# Changes to a minibinder against glucosamine 6-phosphate N-acetyltransferase

The target is a fungal glucosamine 6-phosphate N-acetyltransferase.

Target sequence: MSEVTLFDSKYLSPEVQAALPKGHTLRALRSNDYERGFLKVLEVLTEVGNHTKEEFTEQFNYLKKHNHEYFTITITDDAQDKVVAVGTIFIERKFIRKNGLVGHIEDIAVDKNQQGKKLGLRIIQALKYIGAKNGCYKVILDCSEKNVPFYEKCGFNRKEVEMAWYVPSTEKARL

Starting binder sequence: MSQVERIVRGIYRYFHANGLDVPLEEVRELVYFYLTVFDEDEMAGFLDNEKKLDKILEAFRAGQ

Co-folded model of the target and the binder:
């Protein structure tokens, strides 16, 4: 069987596609994007690890089973057949706002060799479109202070502060 | 020197002149990230607009 696409193209903004540079395609993550360097683009953010193709496929299949909640998109450089930008929106179901939906943007990354093409802006616009298409009443994200002007350019407003608690080690049984 | 490098060094010098001592590479990483939503001409325009430079400076300071 050929490539599997994560979700239906009806969730992809035609306006974002039209705004991309020639030779760039906005699309859902595909099962063969392991070979197109999807994980390498993510390394811009943090340590990703070394995935075998089977480990990538396992994760892809999980996201596919839950693709009402997980929407991972890519932008490809069509001449090279490579992924050059990525992003995810997760749809949170809540009791608040009469069973409201909130979109959470995560894992935005752009290949360092693709500067000046506004691909970060296009990924964010596409994810906002997916959030709206799903009926989310808001789309939110967390960022470091230095990135606030970046997201304000993308139309976000400062709202809340992230608080984190790291799960402690269970190694004390070995003392 | 490329326009991107002039932007990086211009922001770096502004930070230093205002008492923010961060490595050039951190400034370069910020500029590269911003260039995924701003174009080069918009970023170059920051160098001539003290209010925009101050906004970036304060955002970076708040993360210290």
């Amino acid at each position: 069987m050929s490539e599997v696409t994560l979700f239906d193209s009806k969730y992809l903004s035609p306006e974002v596609q039209a705004a991309l540079p020639k030779g760039h395609t906005l699309r859902a993550l595909r099962s063969n994007d392991y070979e197109r360097g999807f994980l390498k683009v993510l390394e811009v953010l943090t340590e990703v690890g070394n995935h075998t193709k089977e480990e990538f496929t396992e994760q892809f299949n999980y996201l596919k089973k839950h693709n009402h909640e997980y929407f991972t998109i890519t932008i490809t450089d069509d001449a090279q057949d490579k992924v050059v930008a990525v992003g995810t929106i997760f749809i949170e179901r809540k009791f608040i706002r009469k069973n409201g939906l909130v979109g959470h943007i995560e894992d935005i990354a752009v290949d360092k060799n693709q500067q000046g093409k506004k691909l970060g802006l296009r990924i964010i616009q596409a994810l906002k479109y997916i959030g709206a298409k799903n009926g989310c009443y808001k789309v939110i994200l967390d960022c470091s202070e230095k990135n606030v002007p970046f997201y304000e350019k993308c139309g976000f407003n400062r709202k809340e502060v992230e608080m984190a608690w790291y799960v402690p080690s269970t190694e004390k049984a070995r003392l | 020197m490329s326009q991107v490098e002039r932007i990086v060094r211009g922001i770096y010098r502004y930070f230093h002149a205002n008492g923010l001592d961060v490595p050039l590479e951190e400034v370069r990483e910020l500029v590269y990230f911003y260039l995924t939503v701003f174009d080069e001409d918009e970023m170059a325009g920051f160098l001539d607009n003290e209010k925009k430079l101050d906004k970036i400076l304060e955002a970076f300071r708040a993360g210290q």

All structures and binding effects described here come from computational prediction rather than measurement.

## Trial 1

Lys55Ile replaces a lysine in the binder's helix 4 that forms a salt bridge with target Glu152. Predicted affinity is essentially unchanged, and the starting design remains the baseline. The isoleucine only grazes target Pro149, so the lost bridge probably contributes little, as is common for charge pairs that compete with water.

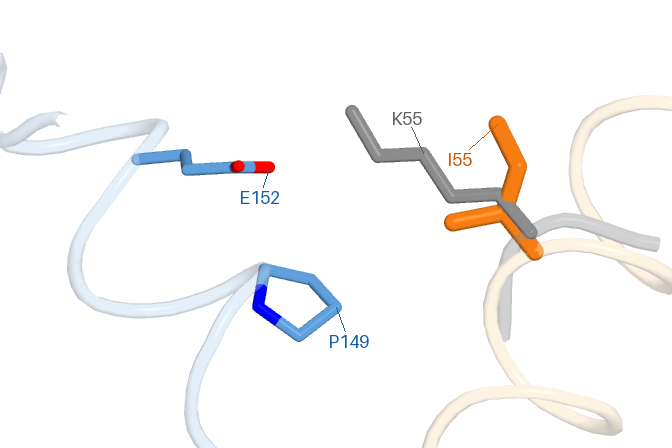
Lys55Ile, with the old side chain in gray, the new one in orange, and target Pro149 and Glu152 in blue. Only one of the repeated predictions is pictured each time, with dashes for its possible hydrogen bonds; a bond that most other predictions lack is treated as absent in the text.

## Trial 2

Ala62Arg and Gly63Ala alter the end of helix 4, where the alanine rests against target Glu145 and the glycine scarcely reaches it. Predicted affinity rises, and both changes enter the baseline. Arg62 keeps the Glu145 contact but sits near the similarly charged target Arg158, while Ala63 meets target Glu145 and Lys146. Extra packing or alanine's greater helix preference over glycine could help, though this trial cannot separate the changes.

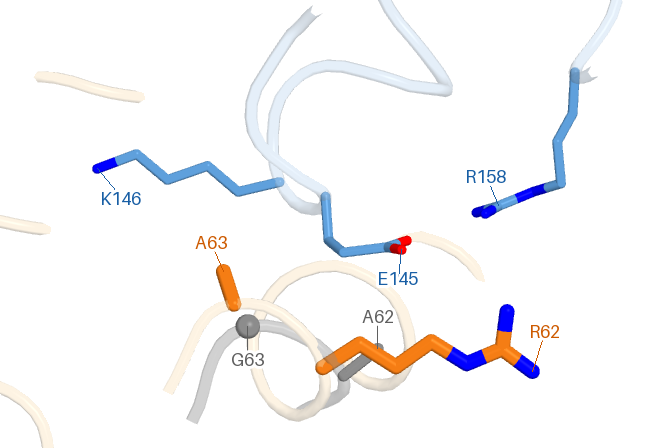
Ala62Arg and Gly63Ala beside target Glu145, Lys146 and Arg158.

## Trial 3

Val37Ala trims a helix 2 side chain that lies against target Leu121, Phe150, Lys153 and Cys154. Predicted affinity rises sharply, making this the baseline. Ala37 retains only Phe150, but binder Phe33 now reaches target Tyr151. The branched valine may hold the helix away from the target, with alanine letting it settle more favorably despite touching less.

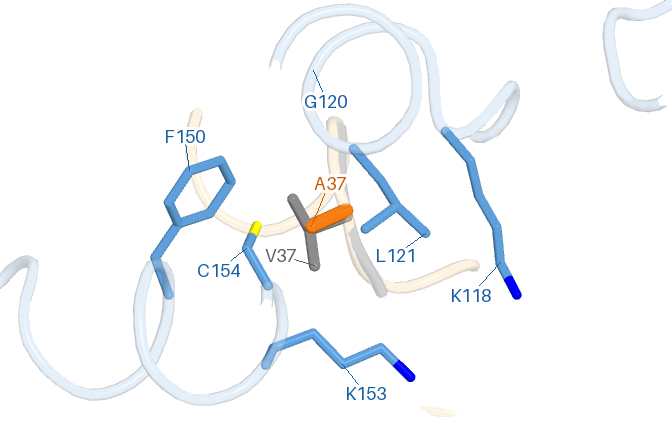
Val37Ala among target Leu121, Phe150, Lys153 and Cys154.

## Trial 4

Arg62Ala removes the binder arginine that touches target Glu145 and lies near target Arg158. With predicted affinity about level, the baseline keeps Arg62. Alanine also contacts Glu145, so the long side chain looks dispensable, pointing to Gly63Ala as the likelier source of the gain in trial 2.

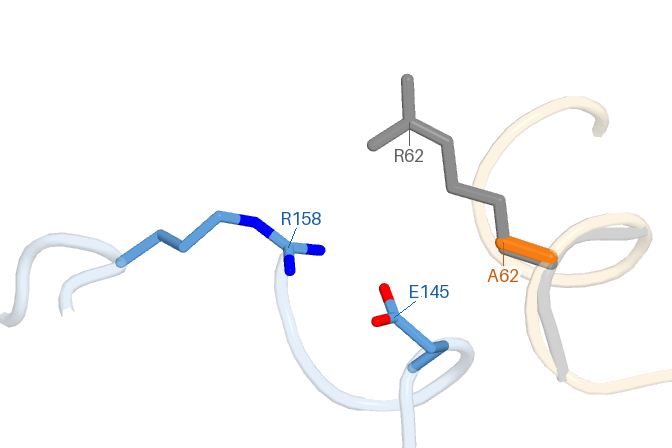
Arg62Ala with target Glu145 and Arg158.

## Trial 5

Phe33Ile exchanges the helix 2 ring that contacts target Asn147, Phe150 and Tyr151 for a branched aliphatic group. Predicted affinity falls, and Phe33 stays. Isoleucine reaches only Phe150, and binder Ala63 loses contact with target Glu145. Hydrophobicity alone seems insufficient here; the ring's length and flat face probably matter.

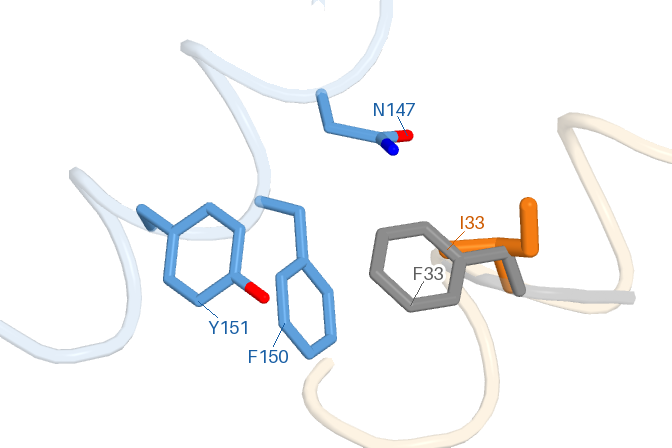
Phe33Ile beside target Asn147, Phe150 and Tyr151.

## Trial 6

Glu42Trp replaces a helix 3 glutamate that, in the baseline, forms salt bridges with target Lys118 and Lys153. The result is a steep fall in predicted affinity, and the change is dropped. Tryptophan leans on Lys153 without pairing its charge, and binder Asp39 also loses its bridge to Lys118. Binder Glu26 gains a bridge to target Lys146, and binder Tyr34 and Phe38 make new contacts with target Phe150, but these apparently cannot replace the lost charge network.

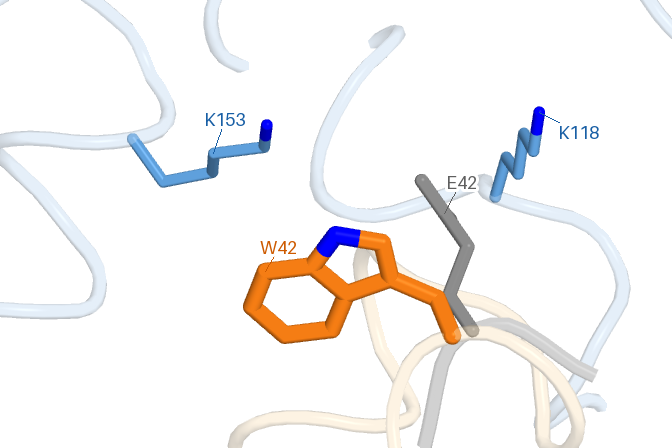
Glu42Trp with target Lys118 and Lys153.

## Trial 7

Phe60Glu puts an acid in helix 4 where a ring lies against target Lys146. Predicted affinity falls, leaving the baseline intact. Despite its complementary charge, glutamate hardly contacts the lysine. This position probably engages the lysine's hydrocarbon stem, which suits a nonpolar partner.

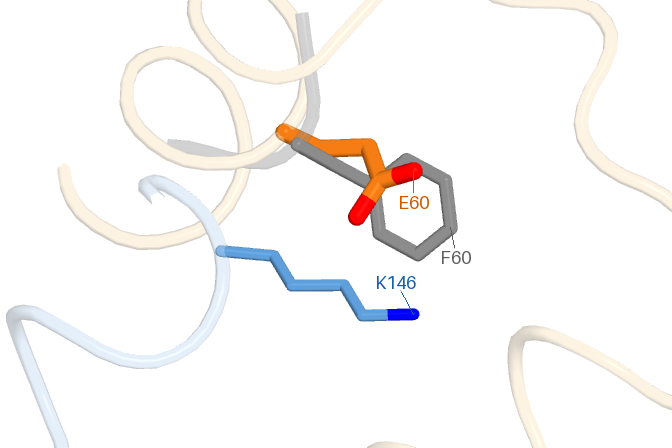
Phe60Glu next to target Lys146.

## Trial 8

Phe33Met and Phe60Gln replace two binder rings, the first touching target Asn147, Phe150 and Tyr151, the second target Lys146. Together they bring a large fall in predicted affinity, and neither is kept. Met33 holds Asn147 and Phe150 but misses Tyr151, while Gln60 only brushes Lys146. Both losses echo earlier trials, although their shares cannot be separated.

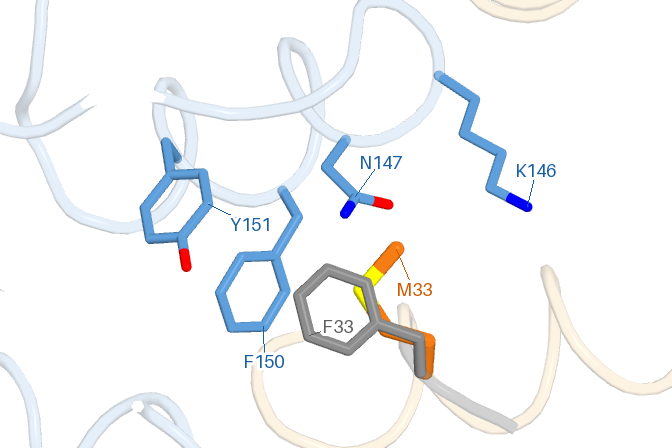
Phe33Met with target Lys146, Asn147, Phe150 and Tyr151.

## Trial 9

Glu42Arg reverses the charge of the binder residue bridging target Lys118 and Lys153. Predicted affinity falls heavily, so the baseline stands. The modelled complex is too uncertain for contacts to be read, but repulsion between the arginine and those lysines is a plausible cause.

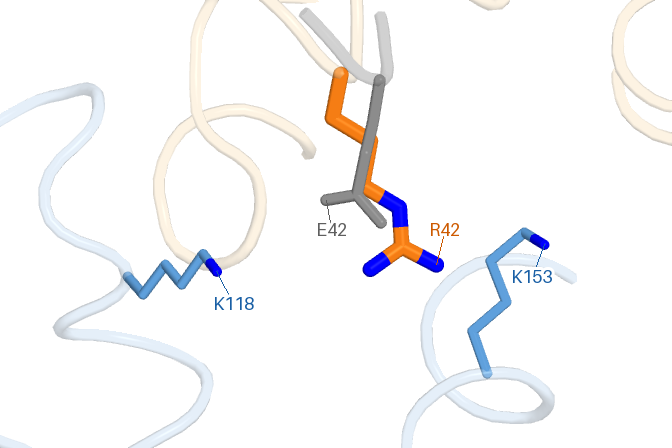
Glu42Arg shown with target Lys118 and Lys153.

## Trial 10

Phe60Leu substitutes a smaller hydrophobic side chain for the binder ring against target Lys146. Predicted affinity holds steady, and the change is not adopted. Leucine preserves that contact, suggesting aromaticity is unnecessary. Nearby, binder Ala59 shifts from target Pro149 to Glu145, and binder Arg62 forms a salt bridge with Glu145 and clears target Arg158, without evident net benefit.

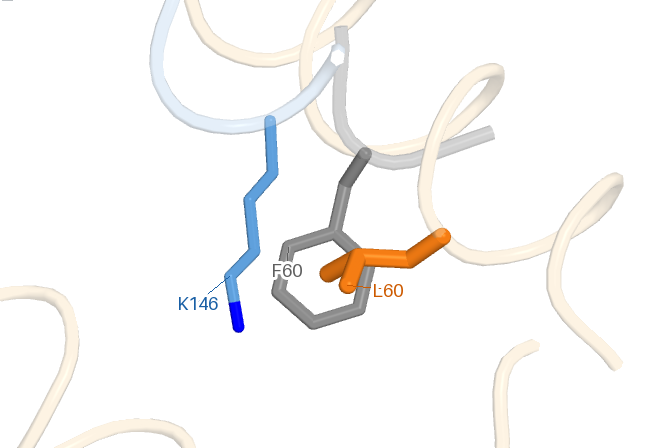
Phe60Leu beside target Lys146.

## Trial 11

Glu42Asp shortens the binder acid paired with target Lys118 and Lys153 by one methylene. Predicted affinity falls sharply, and glutamate is retained. Aspartate makes neither salt bridge and only skims Lys153. Negative charge appears to need glutamate's reach to be useful here.

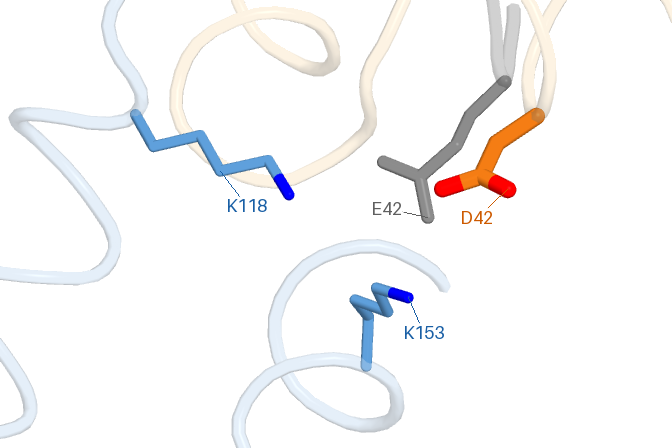
Glu42Asp with target Lys118 and Lys153.

## Trial 12

Phe60Met swaps the binder ring on target Lys146 for a flexible thioether chain. Predicted affinity rises, and Met60 joins the baseline. Methionine touches the same lysine, so the contacts alone do not explain the gain. An unbranched nonpolar chain may follow the lysine's stem more closely than phenylalanine or leucine can.

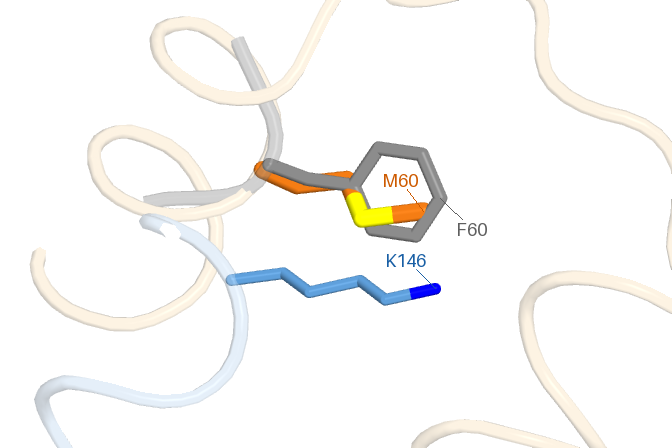
Phe60Met next to target Lys146.

## Trial 13

Ala37Tyr and Ala63His enlarge two binder alanines, the first against target Phe150 and the second against target Glu145 and Lys146. A large fall in predicted affinity follows, and both alanines stay. No reliable binding geometry emerges. Crowding at position 37 would fit the preference for alanine over valine, but the histidine could also contribute.

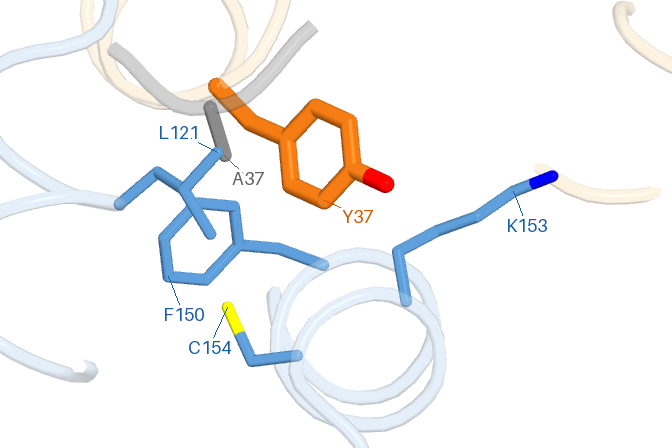
Ala37Tyr among target Leu121, Phe150, Lys153 and Cys154.

## Trial 14

Arg62Glu reverses the binder charge that lies against target Glu145 and near target Arg158. Predicted affinity falls, and the baseline is kept. Glu62 still touches Glu145, now placing acid against acid. That repulsion probably outweighs any relief near Arg158, consistent with both alanine and arginine being tolerated.

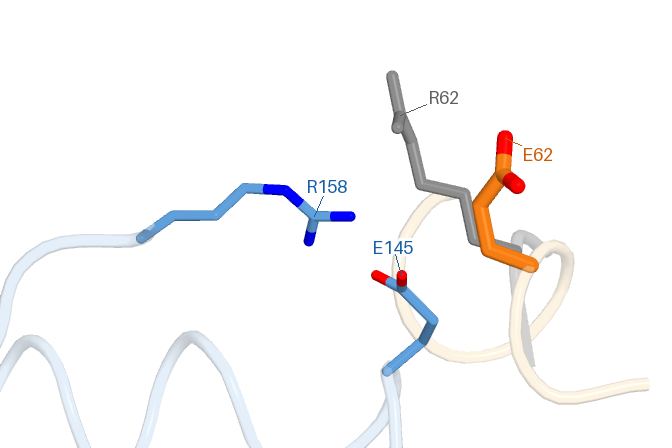
Arg62Glu with target Glu145 and Arg158.

## Trial 15

Ala59Asp adds a charge to a helix 4 position touching target Lys146 and Pro149. Here predicted affinity falls, so Ala59 remains. Aspartate keeps Pro149 and forms a salt bridge with target Arg158, but loses Lys146 and approaches target Glu145. Binder Lys55 also ends up near Arg158, and binder Glu42 loses its bridge to target Lys118. These costs seem to exceed the new bridge's value.

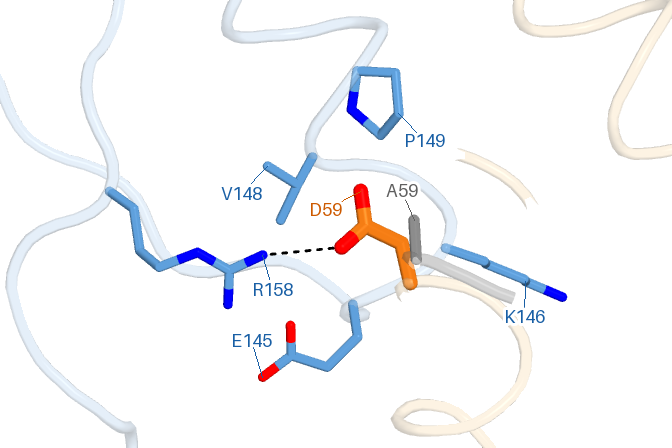
Ala59Asp among target Glu145, Lys146, Val148, Pro149 and Arg158.

## Trial 16

Lys51Glu reverses a helix 4 charge that has no persistent contact with the target. Predicted affinity hardly moves, and the baseline keeps lysine. Glutamate finds no lasting partner either, suggesting that charge matters little at this position.

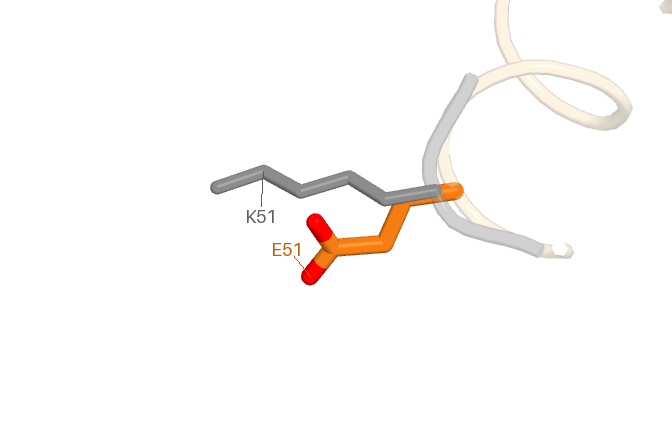
Lys51Glu, with no target residue near enough to be drawn.

## Trial 17

Gly10Ala changes a helix 1 residue with no stable target contact, while Met60Phe replaces the binder methionine against target Lys146. Predicted affinity falls, and neither change is carried forward. Ala10 remains without a target partner, and Phe60 still touches Lys146. Undoing trial 12 could account for the fall, leaving the effect of Gly10Ala unresolved.

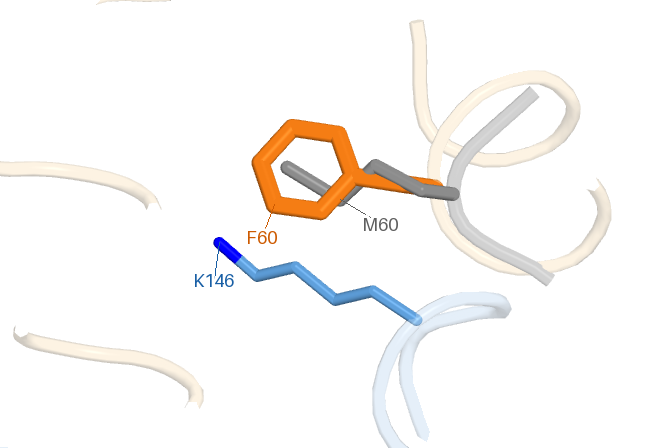
Met60Phe beside target Lys146.

## The final design and what the target favors

The best design is the baseline from trial 12, carrying Val37Ala, Phe60Met, Ala62Arg and Gly63Ala. Its predicted affinity is far above that of the starting design, and its interface is modelled with confidence.

Final binder sequence: MSQVERIVRGIYRYFHANGLDVPLEEVRELVYFYLTAFDEDEMAGFLDNEKKLDKILEAMRRAQ

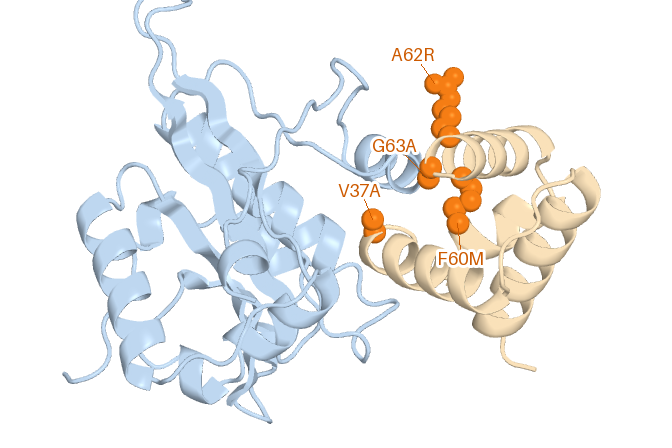
The final complex, with the target in pale blue, the binder in pale orange and side chains that differ from the start as orange spheres.

The predictions favor a binder whose helix 2 fits closely around target Phe150, with an aromatic ring at position 33 reaching target Tyr151 and a small alanine at 37. Binder Tyr34 hydrogen-bonds to the backbone of target Lys146, while binder Leu35 and Thr36 make backbone hydrogen bonds with target Gly116 and Leu119 to Leu121, respectively; the importance of these bonds is untested.

At binder position 42, the predictions strongly favor glutamate, which has the charge and length to span target Lys118 and Lys153. On helix 4, they favor nonpolar packing around target Lys146, with methionine at 60 and alanine at 59 and probably 63. Binder positions 51 and 55 tolerate the changes tried, and 62 accepts alanine or arginine.

They disfavor losing the ring at 33, adding bulk at 37, shortening or removing the acid at 42, making 60 polar, and placing acids at 59 or 62 beside target Glu145.